Target, phosphopantetheine adenylyltransferase from Levilactobacillus brevis: MTIAVFPGSFDPLTNGHVDLITRASRMFDQLIVTVGKNTSKQGLFTTSERVAFIEAAIAALPNVTVQVEQGLTVDFMKSVQATVLVRGIRNSTDFEYEQGIANLNRHLAPQVDTACLMADPQYQYVSSSLLKEVARFGGDLKQLVPSMVAKAMVARLEGDH

Starting design, a 63-residue minibinder: RRFLIYSERVYLILDGTGPEEVKDIFAEKDPEKAIELAREYGKDLLKNVFGEEKSEKVEVELQ

The predicted pose of the binder on its target:
Amino acid sequence: MTIAVFPGSFDPLTNGHVDLITRASRMFDQLIVTVGKNTSKQGLFTTSERVAFIEAAIAALPNVTVQVEQGLTVDFMKSVQATVLVRGIRNSTDFEYEQGIANLNRHLAPQVDTACLMADPQYQYVSSSLLKEVARFGGDLKQLVPSMVAKAMVARLEGDH
Amino acid sequence: RRFLIYSERVYLILDGTGPEEVKDIFAEKDPEKAIELAREYGKDLLKNVFGEEKSEKVEVELQ
């Protein structure tokens, strides 16, 4: 039985994230999507909101769960007996970055392997900054993020003004 | 169908989603040629990460 972890801030969850989660769910017996609890960092959505978006997106994936983690991802992985850390990459630059993190994680938790998946190029340029601008100017978010997230982004930006 | 491309404890899983180079691997009908394309793809990616010597030790597993 292989348990994999896919960590992220997911602020917000995007269609690129959902694509990677869905594909990873077919590769491992169980997949745990983890949201970092960042109490000292300003974000677009609360931890509870980010968890709710992920829960909605994974509802049809019976082997996928979402949890909040504190501290190091490898410590969380030990606590749930996960052995594979899943990351998305686009190119060799991303892979170089993920190798650096994997080397640190190997030092901290030698039982953990890092598995990289190629991101779908159609999602390559989506960022939280781009999503905020699209939302502010009334642009169509539905090709970029799940519909629940799109509605929440519009509501959040209206509340800021 | 997937290709596992790895060196040491870090590995890349190809499932068909990706840039044109990945699509070319999956379009190849000869399994032995597909494995060799995947190996060369992995060597090119890993060259910048592990250096030339380690990139020559890339292993490929077709699943």

The site centred on a target strand running through Thr114 to Met118, which paired with the binder's second strand by backbone hydrogen bonds. One neighbouring target helix presented Arg23 and Met27, while a helical stretch bearing Ser92, Phe95, Glu96 and Gln99 met the binder's second helix.

All structures and changes in binding described here were predicted by computation, and none was measured. Each mutant was made from, and compared with, the working design: the best so far, initially the starting sequence.

## Mutant 1: R9L, G18K, L45F

The binder's loop residue Arg9 formed a salt bridge with target Asp113 and hydrogen-bonded to the backbone of Pro110 and Thr114. Gly18 grazed target Pro121, and Leu45 rested on target Ser92. The swaps were predicted to be very harmful. No reliable bound structure emerged, perhaps partly because leucine cannot replace arginine's charge pairing.

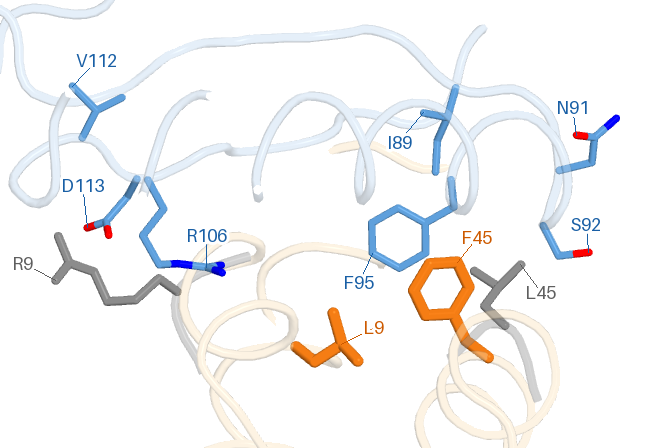
R9L and L45F overlaid on the working design's pose near target Phe95 and Asp113, with old side chains gray, new ones orange and target residues blue. Here and below, any dashes link polar atoms that lie close in one sampled model; the description keeps to bonds found in a majority of the models.

## Mutant 2: L14I, N48E

Leu14, on the binder's pairing strand, brushed target Met118, while Asn48 in its second helix had no stable contact. By the model, this mutant was far less likely to bind. Its placement was uncertain, and the sparse original contacts did not explain so large a loss.

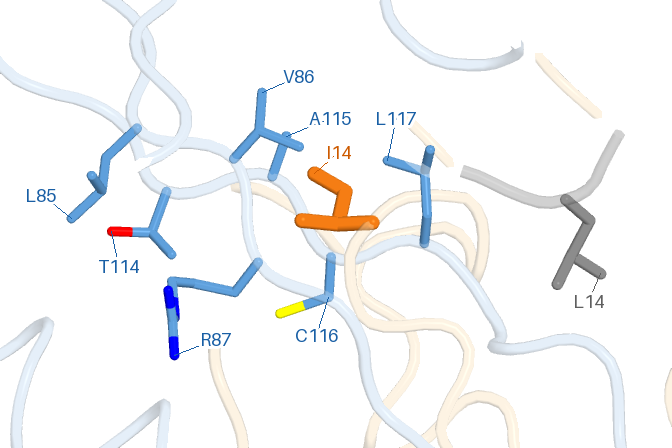
L14I overlaid on the working design's pose near target Ala115, Cys116 and Leu117.

## Mutant 3: D15H, G18N, V22E

In the binder's loop, Asp15 made a salt bridge with target Arg23 and Gly18 lightly met target Pro121. Val22, in its first helix, had no steady partner. A much weaker binder was expected. The complex could not be modelled reliably, but losing the negative charge opposite Arg23 plausibly contributed.

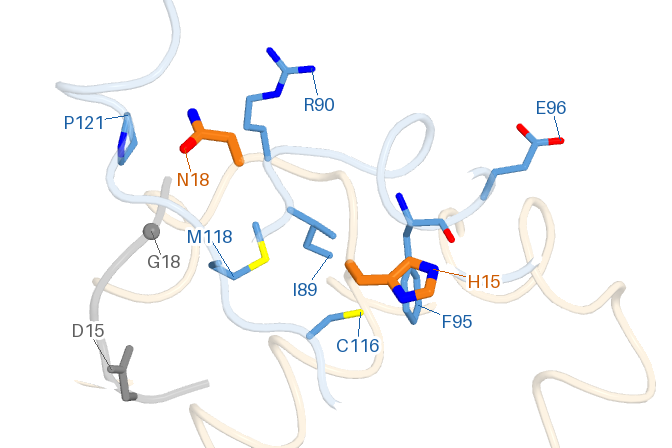
D15H and G18N overlaid on the working design's pose, with target Met118 and Pro121.

## Mutant 4: R2K, L46E

Arg2, on the binder's first strand, lay against target Met27, and Leu46 in its second helix against target Phe95. The pair was predicted to be deleterious. New contacts were unresolved, though a charged glutamate probably suits an aromatic face less well than leucine does.

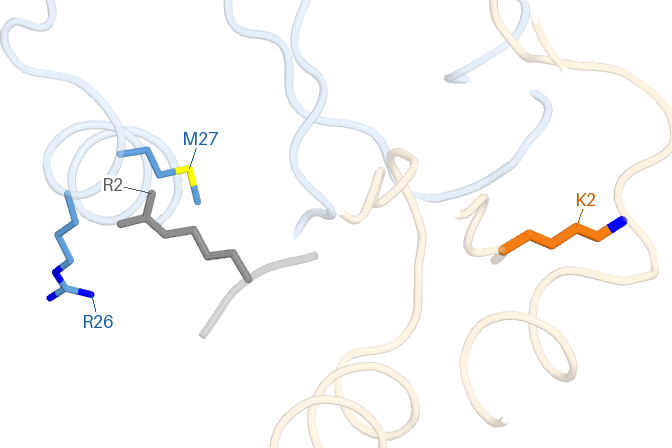
R2K overlaid on the working design's pose beside target Arg26 and Met27.

## Mutant 5: V10N, L14R, L45P

The binder's Val10 leaned on target Phe95, Leu14 skimmed target Met118, and Leu45 met target Ser92. Binding became much less likely, by the model, and no dependable pose was found. Two polar side chains may have disturbed packing around the strand, and proline may have distorted the helix.

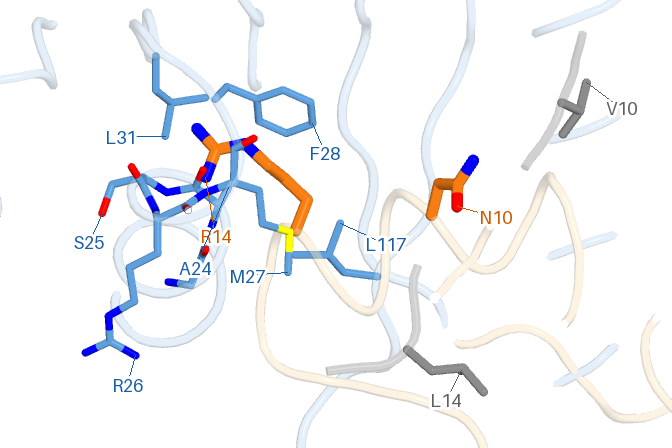
V10N and L14R overlaid on the working design's pose, with target Arg23, Met27 and Phe28.

## Mutant 6: T17G, P19N

Both swaps fell in one binder loop, where Thr17 grazed target Arg23 and Met118 through Asp120, and Pro19 sat against target Met118. Together they were predicted to be strongly deleterious. The binding geometry remained unclear. Removing proline may have cost both a nonpolar contact and loop rigidity.

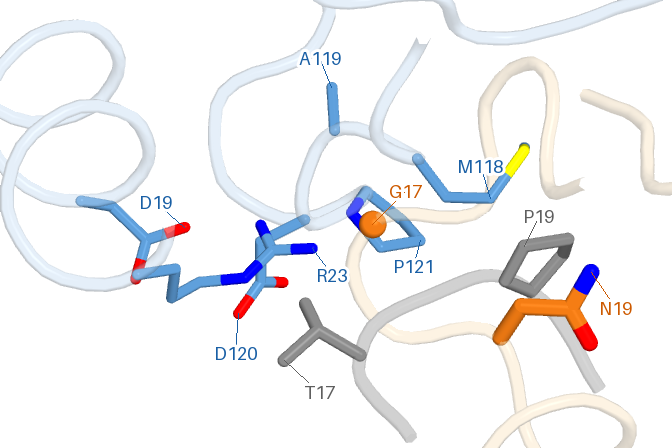
T17G and P19N overlaid on the working design's pose near target Arg23, Met118 and Pro121.

## Mutant 7: R2W, T17I

The binder's Arg2 contacted target Met27, while Thr17 made glancing contacts with target Arg23 and Met118 through Asp120. This mutant was expected to be a far weaker binder and could not be placed with confidence. Added nonpolar bulk may have fitted poorly at either position.

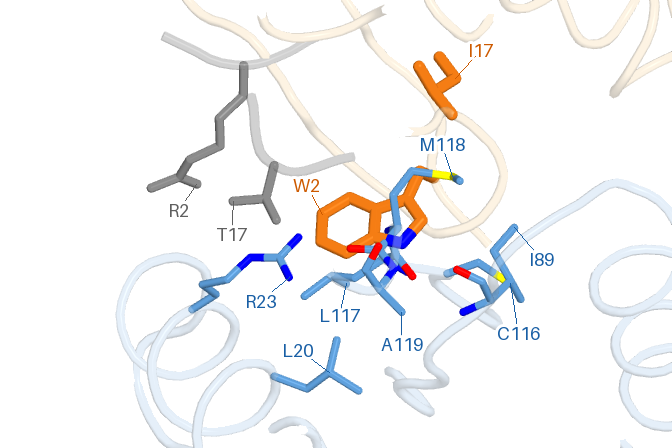
R2W and T17I overlaid on the working design's pose, with target Arg23, Leu117 and Met118.

## Mutant 8: Y11V, L14E, N48T

On the binder's pairing strand, Tyr11 lay against target Asp113 and shared backbone hydrogen bonds with target Thr114 and Cys116. Leu14 just reached target Met118, and binder Asn48 had no lasting contact. The combination was predicted to be very harmful. No trustworthy complex resulted. A charge in place of nonpolar Leu14 was one possible cause.

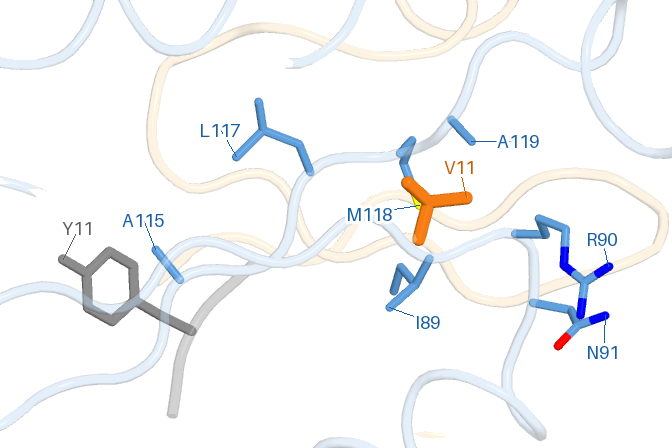
Y11V overlaid on the working design's pose, with target Ala115, Leu117 and Met118.

## Mutant 9: Y11M, G18V, V49S

The binder's Tyr11 paired with the target strand, Gly18 brushed target Pro121, and helical Val49 rested on target Glu96. The model made this mutant much less likely to bind and left its contacts undefined. The loop may need glycine's backbone freedom at position 18, and serine offers less packing surface than valine.

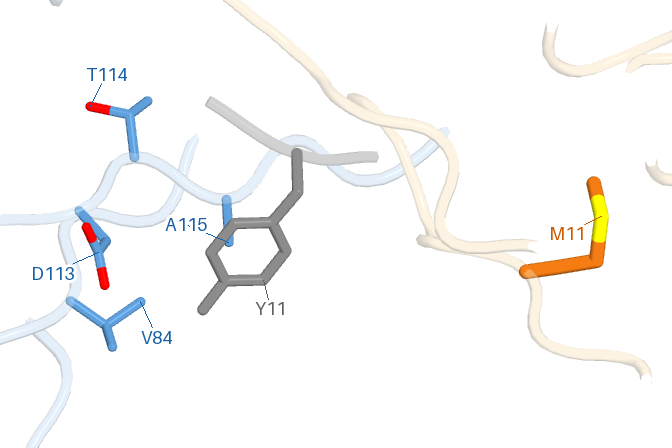
Y11M overlaid on the working design's pose near target Asp113, Thr114 and Ala115.

## Mutant 10: I13L, L14F, G18N

The binder's Ile13 pressed on target Met27 and made a backbone hydrogen bond with target Cys116. Its Leu14 and Gly18 lightly touched target Met118 and Pro121, respectively. A weaker binder was expected, with no convincing pose. Isoleucine, branched close to the backbone, may support this strand better than leucine.

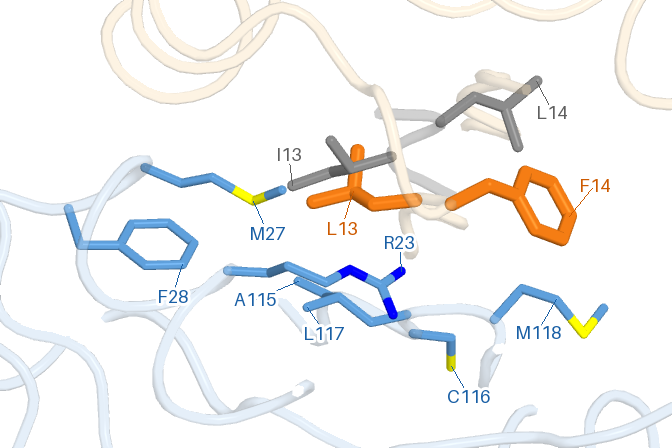
I13L and L14F with target Met27, Cys116 and Met118.

## Mutant 11: R2K, L45R

These swaps replaced the binder residues lying against target Met27 and Ser92, respectively. They were predicted to be harmful, and the bound arrangement was uncertain. Lysine may pack less well than arginine on Met27, but R2K was never tested alone.

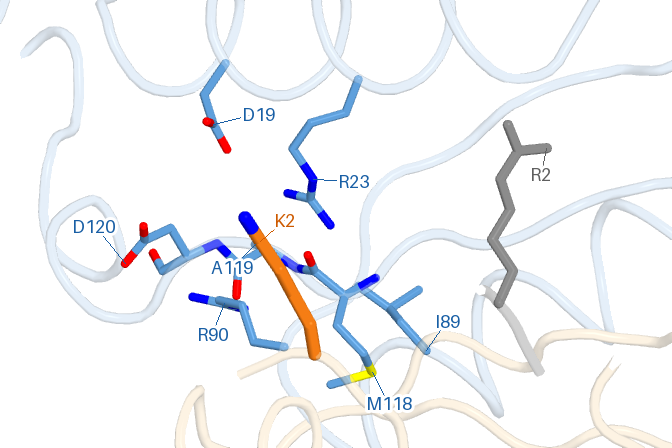
R2K overlaid on the working design's pose, with target Asp19, Arg23 and Met118.

## Mutant 12: Y11L, D15Q, V49Y

The binder's Tyr11 ran along the target strand, Asp15 paired with target Arg23, and Val49 met target Glu96. The prediction was strongly deleterious, without a credible complex. Neutral glutamine cannot keep the salt bridge, and tyrosine may have fitted poorly in valine's place.

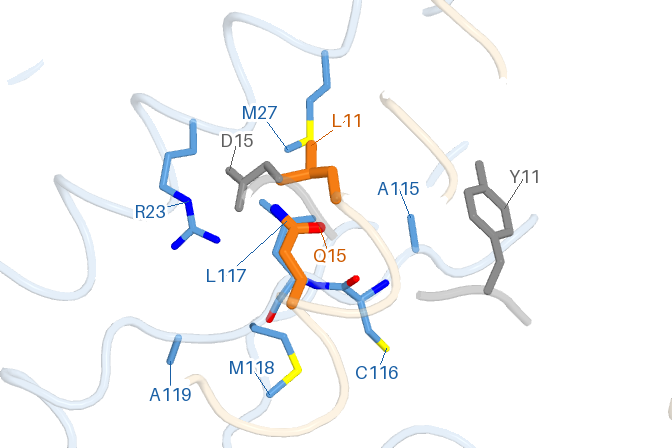
D15Q and Y11L overlaid on the working design's pose near target Arg23, Met27 and Cys116.

## Mutant 13: Y11Q, L45Q

Glutamine replaced binder Tyr11, beside target Asp113, and binder Leu45, beside target Ser92. By the model, binding was far less likely, so the starting sequence remained the working design. New contacts could not be assigned. Every replacement of Leu45 had come in a losing mutant, suggesting that leucine's shape and nonpolar character suited that spot.

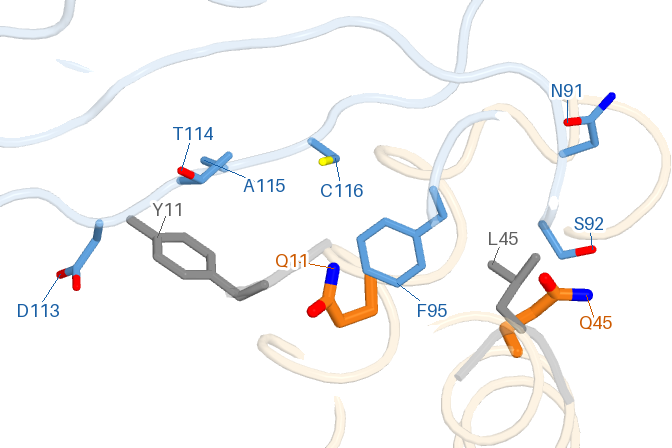
Y11Q and L45Q overlaid on the working design's pose near target Ser92, Asp113 and Thr114.

## Mutant 14: S7A, Y11V, T17G

Ser7, on the binder's first strand, had no stable contact. Its Tyr11 lay on target Asp113 while pairing with the target strand, and its Thr17 skimmed target Arg23 and Met118 through Asp120. The swaps were predicted to be highly beneficial, and all three entered the working design.

The binder shifted on the target. Ala7 settled against target Phe95, with a hydrogen bond from its backbone to target Gln99. Val11 kept the backbone bonds to target Thr114 and Cys116 but lost the Asp113 contact, and Gly17 still grazed target Arg23 and Met118. Binder Arg9 gained hydrogen bonds to target Gln99 and Asn103, also packing against the latter.

Y11V and T17G had each appeared in losing mutants, so nonpolar contact at position 7 was a tempting explanation, although no swap was isolated.

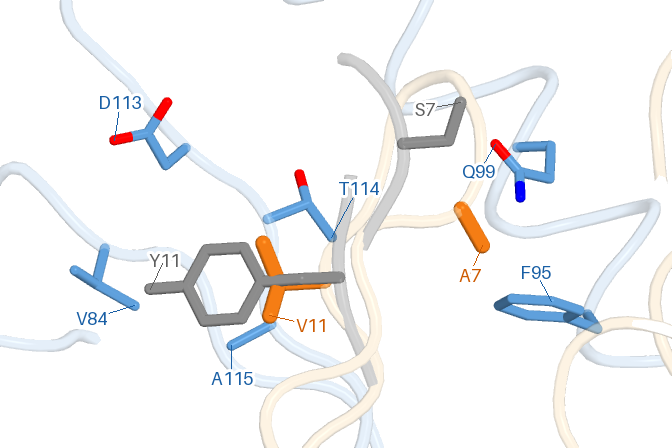
Y11V and S7A with target Phe95, Gln99, Asp113 and Thr114.

## Mutant 15: L12W, I13L, N48Q

In the new working design, Leu12 contacted target Cys116 and Met118. Ile13 met target Met27, Ala115 and Leu117 and bonded to the Cys116 backbone, while Asn48 now touched and hydrogen-bonded to target Ser92. The mutant was expected to be a much weaker binder and was not kept. It had no dependable pose, possibly because tryptophan crowded the closely paired strands.

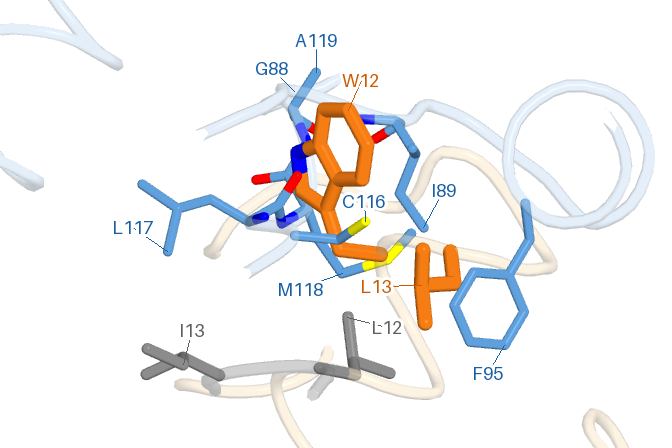
I13L and L12W overlaid on the working design's pose near target Ile89, Cys116 and Met118.

## Mutant 16: V11A, G18Y

The binder's Val11 held backbone bonds to target Thr114 and Cys116, and Gly18 brushed target Arg23 and Met118 through Pro121. These swaps were predicted to be very harmful and were dropped. The interface was unresolved. Alanine favors strands less than valine, and tyrosine may not have fitted where glycine had.

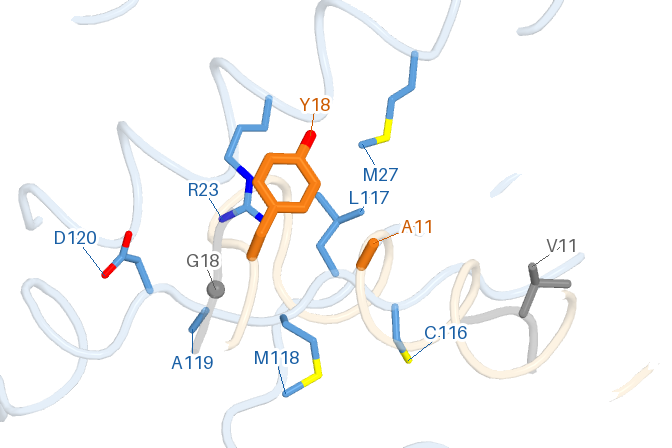
G18Y and V11A overlaid on the working design's pose near target Arg23, Cys116 and Met118.

## Mutant 17: A7F, F50Y

The binder's Ala7 touched target Phe95 and bonded through its backbone to target Gln99, on which Phe50 of the binder's second helix also rested. By the model, this mutant was more likely to bind, and it became the working design.

Phe7 kept the contact with target Phe95 but not the hydrogen bond, and Tyr50 lay against target Phe95 and Glu96. Binder Glu8 now met target Gln99, while binder Arg9 lost its links to Gln99 and Asn103. Two aromatic rings against Phe95 may have outweighed the lost hydrogen bonds, though neither swap was tested separately.

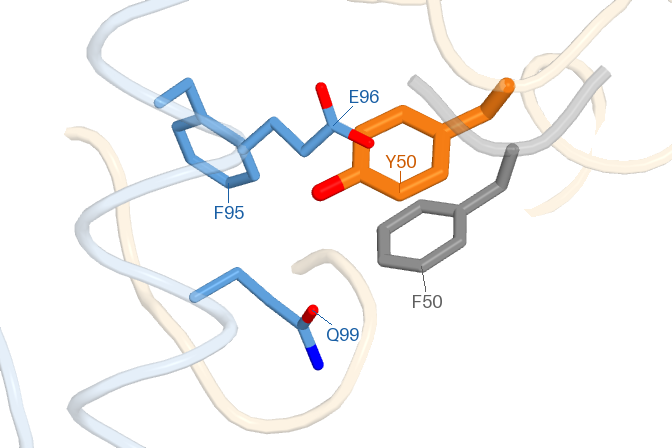
F50Y with target Phe95, Glu96 and Gln99.

## The overall best design

Mutant 17 ranked highest and was expected to be a far stronger binder than the start, with a confidently modelled interface. Its net swaps were S7F, Y11V, T17G and F50Y.

Final sequence: RRFLIYFERVVLILDGGGPEEVKDIFAEKDPEKAIELAREYGKDLLKNVYGEEKSEKVEVELQ

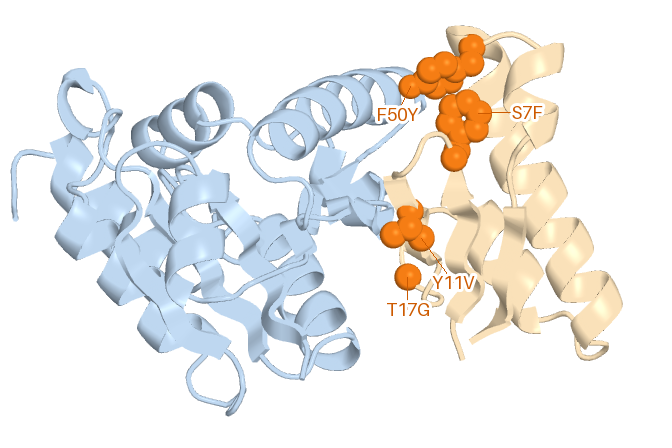
The whole final complex, with the target pale blue, the binder pale orange and side chains that differ from the start as orange spheres.

## What this target wants from a binder

The predictions favored a binder strand that paired with target Thr114 and Cys116 through the backbone of positions 11 and 13 and carried moderately sized nonpolar side chains. In the best design, binder Val10 met target Phe95, Val11 met target Ala115, Leu12 reached target Ile89 and Met118, and Ile13 lay on target Met27 and Leu117.

They also favored nonpolar and aromatic cover for target Phe95, supplied by binder Phe7, Leu46 and Tyr50 alongside Val10. The binder's Leu45 and Val49 extended this patch over target Ser92 and Glu96. Elsewhere, the favored binder kept Arg2 on target Met27, an acidic Asp15 opposite target Arg23, and Gly18 and Pro19 in the loop beside target Met118 and Pro121.

Changes to avoid, by the model, included polar or charged residues at binder positions 10 and 46, tryptophan at 12, loss of the negative charge at 15, and replacement of Arg2, Ile13, Leu14, Gly18, Leu45 or Val49. Every mutant combined several swaps, so these preferences remained inferences, and the same swap could appear in both a losing and a winning design.